Client: The target is 30S ribosomal protein S11 from Chlamydomonadales, part of the small ribosomal subunit.

Target sequence: MRRVVTEGRRAPGTALQEGIVHIQNTFNNIFITLTDKTGGIKAYTSAGIVGFRGSRKSQPLAAERAAEELAKRALNLGYGKVEVRLKGPGSNKQYAVASLAASGLTVTALADVTPTPYNGCRPPKRRRV

Starting minibinder, 63 residues: PRIFLFRRGGYIFLFAIRPMEDGGYLLVIIEIDEADVSRFRTLRYRISREEAERIIRYLERLQ

A model of the two together, with the target as the first chain:
Amino acid sequence: MRRVVTEGRRAPGTALQEGIVHIQNTFNNIFITLTDKTGGIKAYTSAGIVGFRGSRKSQPLAAERAAEELAKRALNLGYGKVEVRLKGPGSNKQYAVASLAASGLTVTALADVTPTPYNGCRPPKRRRV
Amino acid sequence: PRIFLFRRGGYIFLFAIRPMEDGGYLLVIIEIDEADVSRFRTLRYRISREEAERIIRYLERLQ
Repeated sequence: MRRVVTEGRRAPGTALQEGIVHIQNTFNNIFITLTDKTGGIKAYTSAGIVGFRGSRKSQPLAAERAAEELAKRALNLGYGKVEVRLKGPGSNKQYAVASLAASGLTVTALADVTPTPYNGCRPPKRRRV
Repeated sequence: PRIFLFRRGGYIFLFAIRPMEDGGYLLVIIEIDEADVSRFRTLRYRISREEAERIIRYLERLQ
């Protein structure tokens, strides 16, 4: 039988959905969000959601555990491949990337989208005419 | 899982080592170019417990 009829037929039964993981590191926390390609939010977690408190939220282990939890949820939702967008300072976001990959997601793309102050470091584009 | 981060020569190297259900270990190595993170590489190896222990000891000495 060539056609596979899953009970989640209208649900995403394919294990090869692609999503986007946004890793946002701040001074005191890390937030990790799974979206689809259109930007629809499918899951999120943070250092606090996985049980870290206070200054411990800024530790690499907090990033690792938040990423591990998000990867488990992504796999349960049928996402196997993710593009990763990194935002914010420090190395904790890189620990989160390693944790995602080790937890079973295939990282297909990586980009650092931390805002740079184009207006502060470069003249504004002079487009007027 | 054990995760190590090193910076060398403009690159970030991430080593993740975790046990697998079959008794082996997974080693994931991610190499990221700091100047252009879109230029990254991921390598995955299945390794023995002895190999994992050796690699972990080596990486711990580099800390």

Where is the site?

Consultant: It centres on the target's helix around Q94 to A102, the loop from L105 to T108 and the strand from A109 to D112, which the binder faces with four strands. Every structure and binding effect here is a computed prediction, not a measurement. Each mutant is compared with the parent sequence, meaning the best design so far.

Client: Claim: the binder's L14->W mutant and the parent sequence bind about equally. True or false?

Consultant: False; predicted binding is far worse. L14, on the binder's second strand, rests against Q94 and A98 of the target helix. With tryptophan, no reliable pose emerges, perhaps because its double ring cannot fit where sheet meets helix.

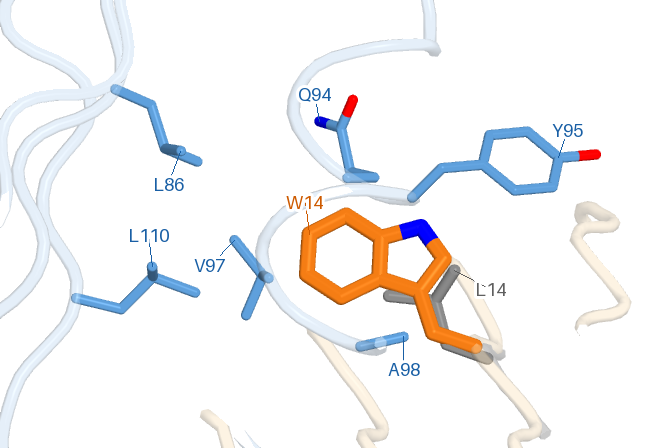
L14->W overlaid on the parent's pose near target Q94, Y95 and A98, with the old side chain gray, the new orange and target residues blue. Throughout, dashed lines are the polar contacts of just the one model drawn; the discussion ignores those that don't recur across predictions.

Client: If the parent sequence acquires V37->M, which way does binding move?

Consultant: Probably nowhere; the prediction stays flat. In a binder loop, V37 touches target L110, A111 and D112. The longer methionine trades A111 for L86, apparently an even exchange. The parent keeps valine.

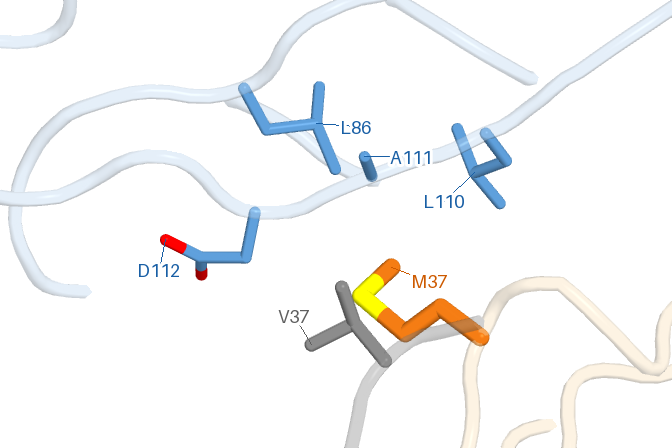
V37->M beside target L86, L110, A111 and D112.

Client: Does L14->F disrupt association with the target?

Consultant: Yes, predicted association suffers badly. Leucine's fit against target Q94 and A98 gives way to an uncertain pose. Phenylalanine is also hydrophobic, so the likely trouble is the size and shape of its rigid ring.

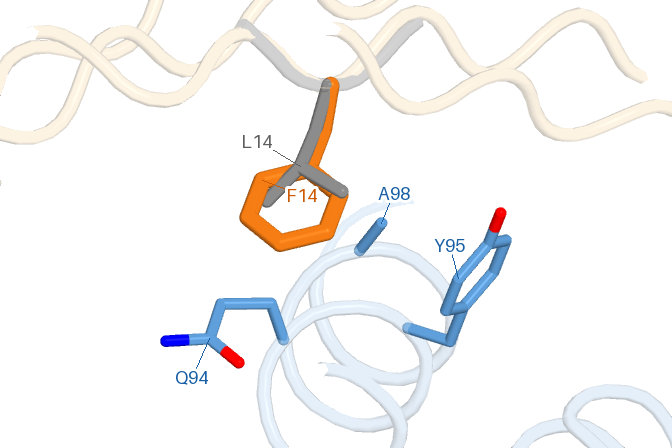
L14->F overlaid on the parent's pose, with target Q94, Y95 and A98.

Client: True or false: A35->P strengthens binding.

Consultant: False; modelled binding gets much weaker. Neither residue at this binder loop position keeps steady contact with the target, so contacts don't explain it. Proline restricts the backbone and might distort the loop carrying V37.

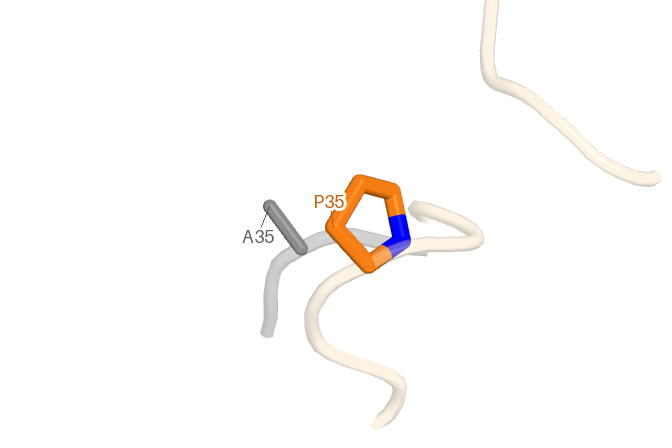
A35->P, with no target residue near enough to draw.

Client: Claim: the R44->M mutant binds about as well as the parent sequence. True?

Consultant: False; it is predicted to bind far worse. R44, on the binder's fourth strand, hydrogen-bonds to the backbone of target L105. Methionine has no group to donate that bond. It makes no lasting contact and the pose shifts, suggesting that arginine helps position the binder.

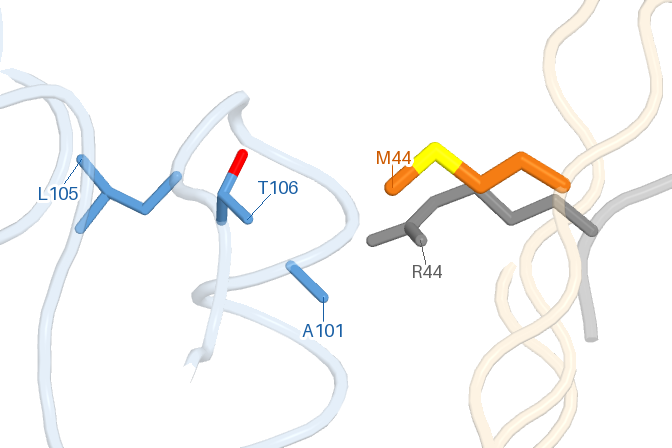
R44->M near target A101, L105 and T106.

Client: Suppose the parent sequence gains L14->R. Where does binding go?

Consultant: Sharply downward, the prediction says, with no dependable pose. A long, charged side chain replaces the leucine against target Q94 and A98. All three replacements are larger than leucine, which points to limited room, and burying a charge may add to the cost.

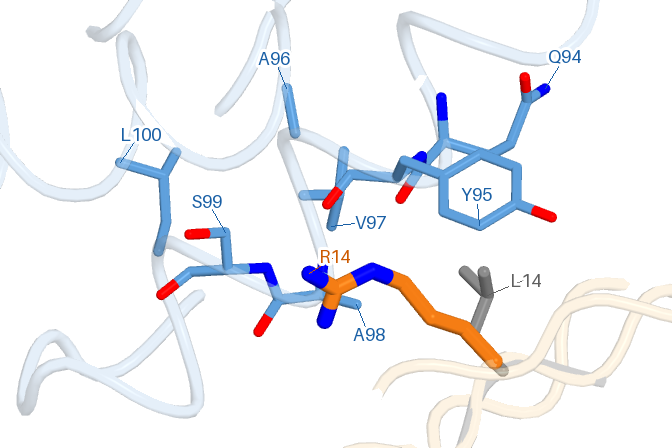
L14->R overlaid on the parent's pose, beside the target helix from Q94 to L100.

Client: Does I32->T disrupt association?

Consultant: Yes, severely, in the prediction. I32, on the binder's third strand, lies against target L110, and the mutant has no clear placement. Threonine keeps the branching but is smaller and polar, presumably a poor partner for leucine.

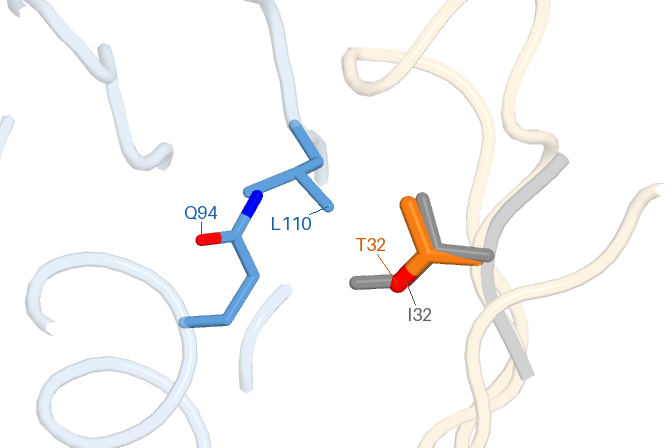
I32->T overlaid on the parent's pose, with target Q94 and L110.

Client: True or false: F40->D strengthens binding.

Consultant: False; expected binding is far weaker. From the binder's fourth strand, F40 covers target V107, T108, A109 and L110. With aspartate the pose is in doubt, plausibly because a small charged group cannot replace a broad ring on this mostly nonpolar patch.

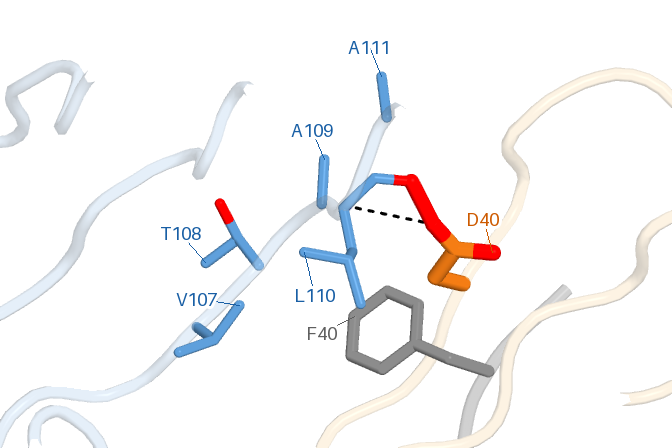
F40->D beside target V107 through A111.

Client: Claim: I3->A leaves binding about the same. True or false?

Consultant: False; computed binding is much worse. I3, on the binder's first strand, nestles among target E64, Y95, A98 and S99. The mutant finds no convincing pose, and alanine is probably too short to fill that space.

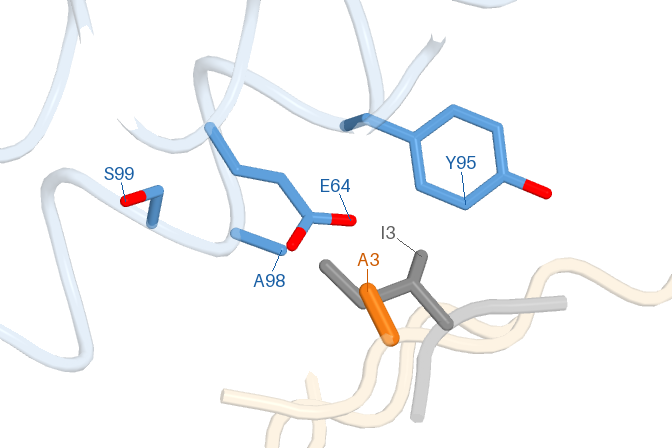
I3->A among target E64, Y95, A98 and S99.

Client: If the parent sequence takes I3->H instead, which way does binding move?

Consultant: Far downward, by prediction, and the pose is again unresolved. Histidine has more bulk than alanine, but its flat, polar ring seems unable to reproduce isoleucine's fit against target Y95 and A98.

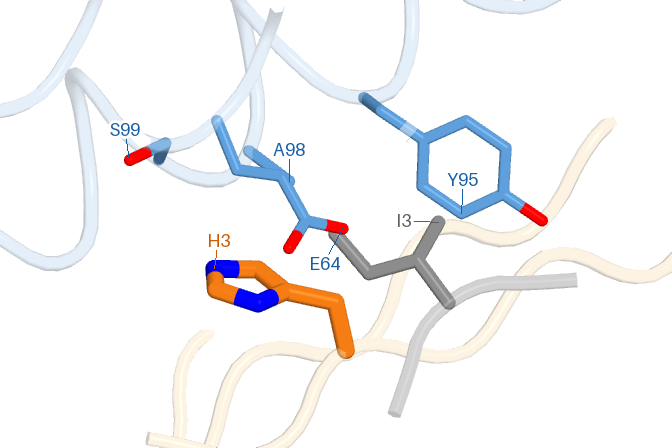
I3->H with target E64, Y95, A98 and S99.

Client: Does T42->I disrupt association?

Consultant: No, association is predicted to improve. T42, on the binder's fourth strand, has no steady target contact, whereas isoleucine reaches target V107. Both residues are branched in a way that suits strands, so the gain likely comes from added hydrophobic contact beside F40. This mutant becomes the parent sequence.

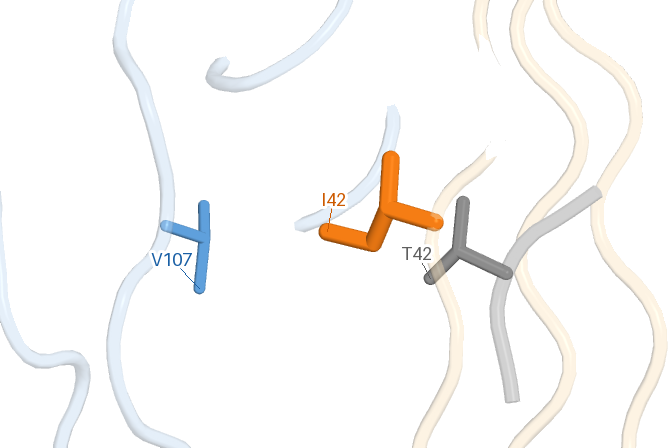
T42->I next to target V107.

Client: True or false: R18->N strengthens binding.

Consultant: False; predicted binding drops steeply. R18, on the binder's second strand, both leans on target A102 and hydrogen-bonds to its backbone. Asparagine keeps a hydrogen bond but loses the packing. That bond alone seems insufficient, so arginine's length or charge probably matters too.

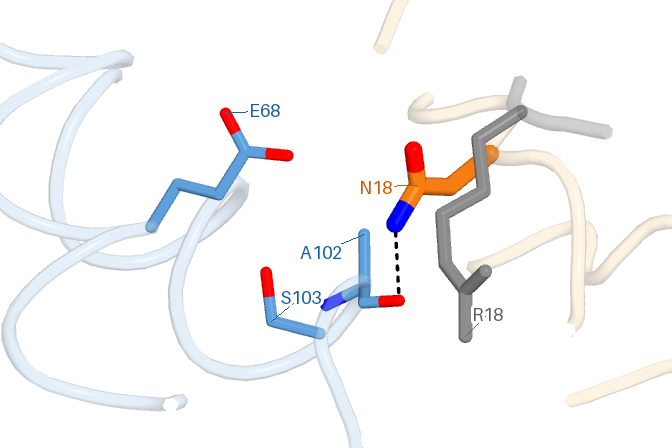
R18->N near target E68, A102 and S103.

Client: Claim: the P1->M mutant and the parent sequence bind about equally. True or false?

Consultant: False; the mutant is predicted to bind better. At the binder's N-terminus, P1 only grazes target E64, R65 and E68. Methionine settles against target S99, although binder V28 loses its contact with target A101. The flexible side chain may reach the helix more easily than proline's ring. The parent sequence now carries both P1->M and T42->I.

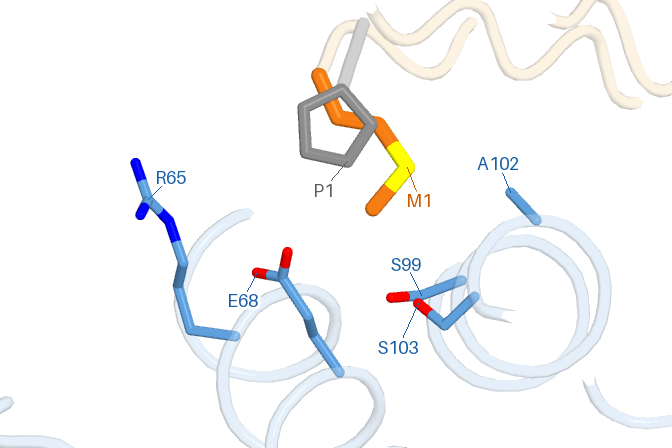
P1->M with target R65, E68, S99, A102 and S103.

Client: If that parent acquires R18->Q, where does binding go?

Consultant: Most likely far downward, according to the prediction. Arginine's bond and packing at target A102 give way to an unreliable pose. Glutamine is longer than asparagine, yet still neutral and shorter than arginine, consistent with a need for reach or charge.

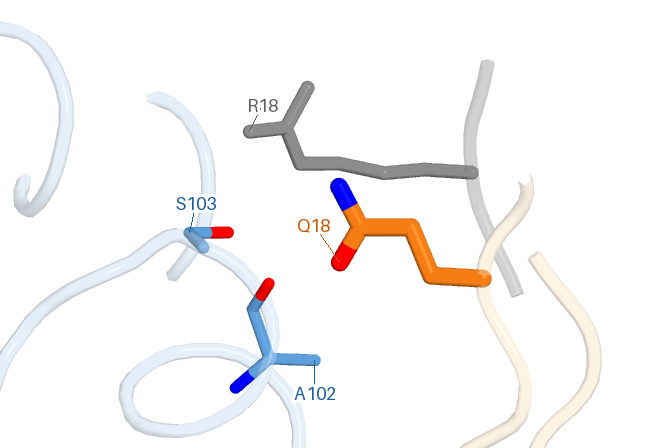
R18->Q beside target A102 and S103.

Client: Does I32->Y disrupt association?

Consultant: Yes, modelled association is much poorer. Tyrosine keeps isoleucine's contact with target L110, and also touches and hydrogen-bonds to target Q94, so the contacts don't explain the loss. Together with threonine, it suggests that the position prefers a medium-sized, nonpolar side chain.

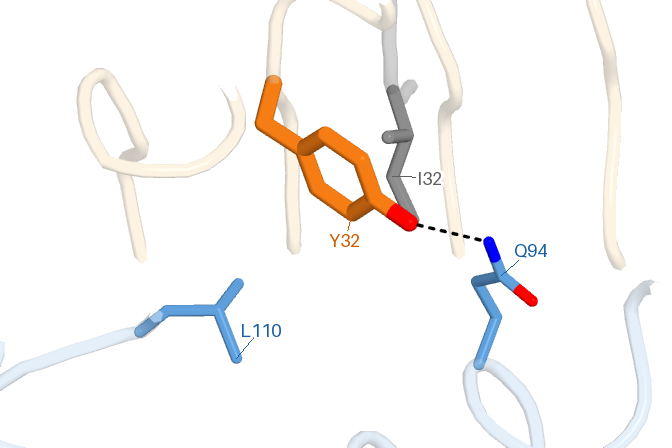
I32->Y with target Q94 and L110.

Client: True or false: L5->M strengthens binding.

Consultant: False; predicted binding is essentially unchanged. L5, on the binder's first strand, meets target Y95. Methionine keeps that contact and extends to S91 and Q94, but brushing these polar residues apparently adds little. Leucine stays.

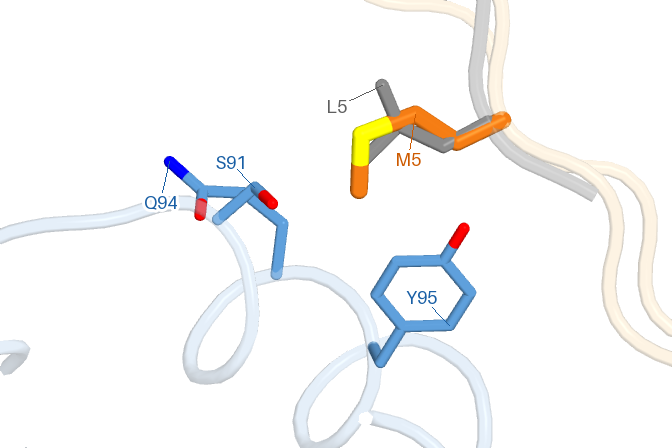
L5->M beside target S91, Q94 and Y95.

Client: Claim: the R44->D mutant binds about as well as the parent sequence. True?

Consultant: False; it is expected to bind far worse. Aspartate loses the hydrogen bond to target L105 and holds no steady contact. Like methionine, it cannot donate to a backbone carbonyl, which may explain both results.

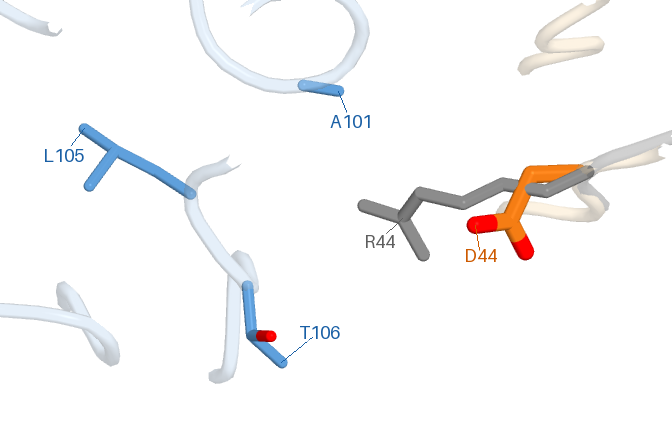
R44->D near target A101, L105 and T106.

Client: Suppose the parent sequence gains I3->Y. Which way does binding move?

Consultant: Steeply downward, in the prediction. No trustworthy pose replaces isoleucine's fit among target E64, Y95, A98 and S99. With small, polar and bulky replacements all faring poorly, this spot seems to select for isoleucine's branched, nonpolar shape.

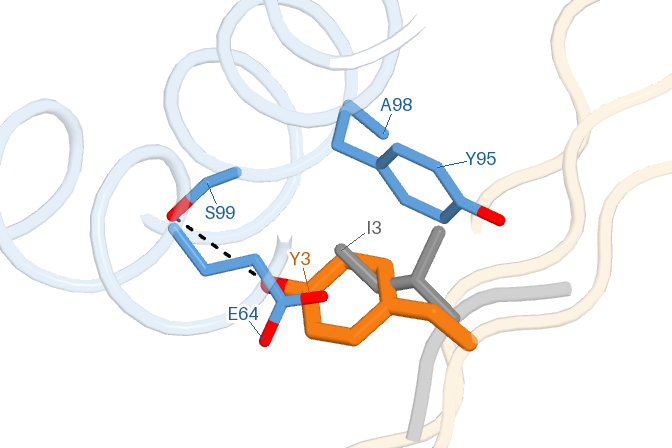
I3->Y among target E64, Y95, A98 and S99.

Client: Which design is best overall?

Consultant: The one carrying T42->I and P1->M. Its predicted binding is far better than the starting design's, and its interface is modelled with confidence.

Final sequence: MRIFLFRRGGYIFLFAIRPMEDGGYLLVIIEIDEADVSRFRILRYRISREEAERIIRYLERLQ

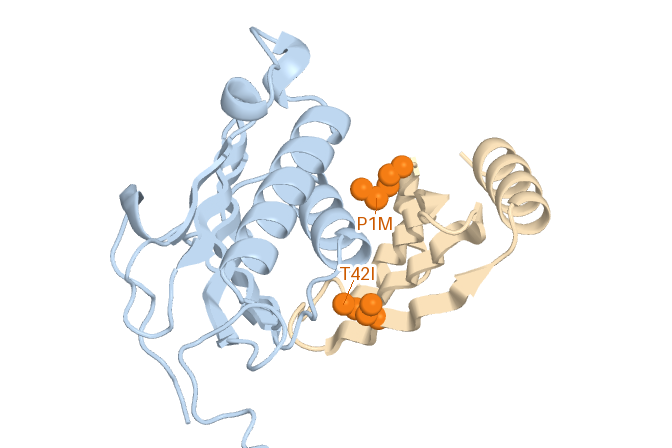
The final complex, with the target pale blue, the binder pale orange and the side chains changed from the start as orange spheres.

Client: What does this target want from a binder?

Consultant: The predictions favor a closely fitted hydrophobic sheet. Against the target helix, that means medium-sized aliphatic side chains, notably binder I3 at Y95 and A98 and binder L14 at Q94 and A98, with methionine at position 1 reaching S99. Along the target's loop and strand, they favor binder I32 on L110, the ring of F40 across V107, A109 and L110, and I42 on V107. They also favor arginines at binder positions 18 and 44, bonding to the target backbone at A102 and L105. Binder positions 5 and 37 accept methionine without a predicted gain.

The predictions argue against rings at binder positions 3, 14 and 32, smaller residues at 3 and 32, charge at 14 and 40, proline at 35, and replacing either arginine. Extra contacts alone do not ensure better predicted binding, so the shape and chemistry of each side chain appear to count for more.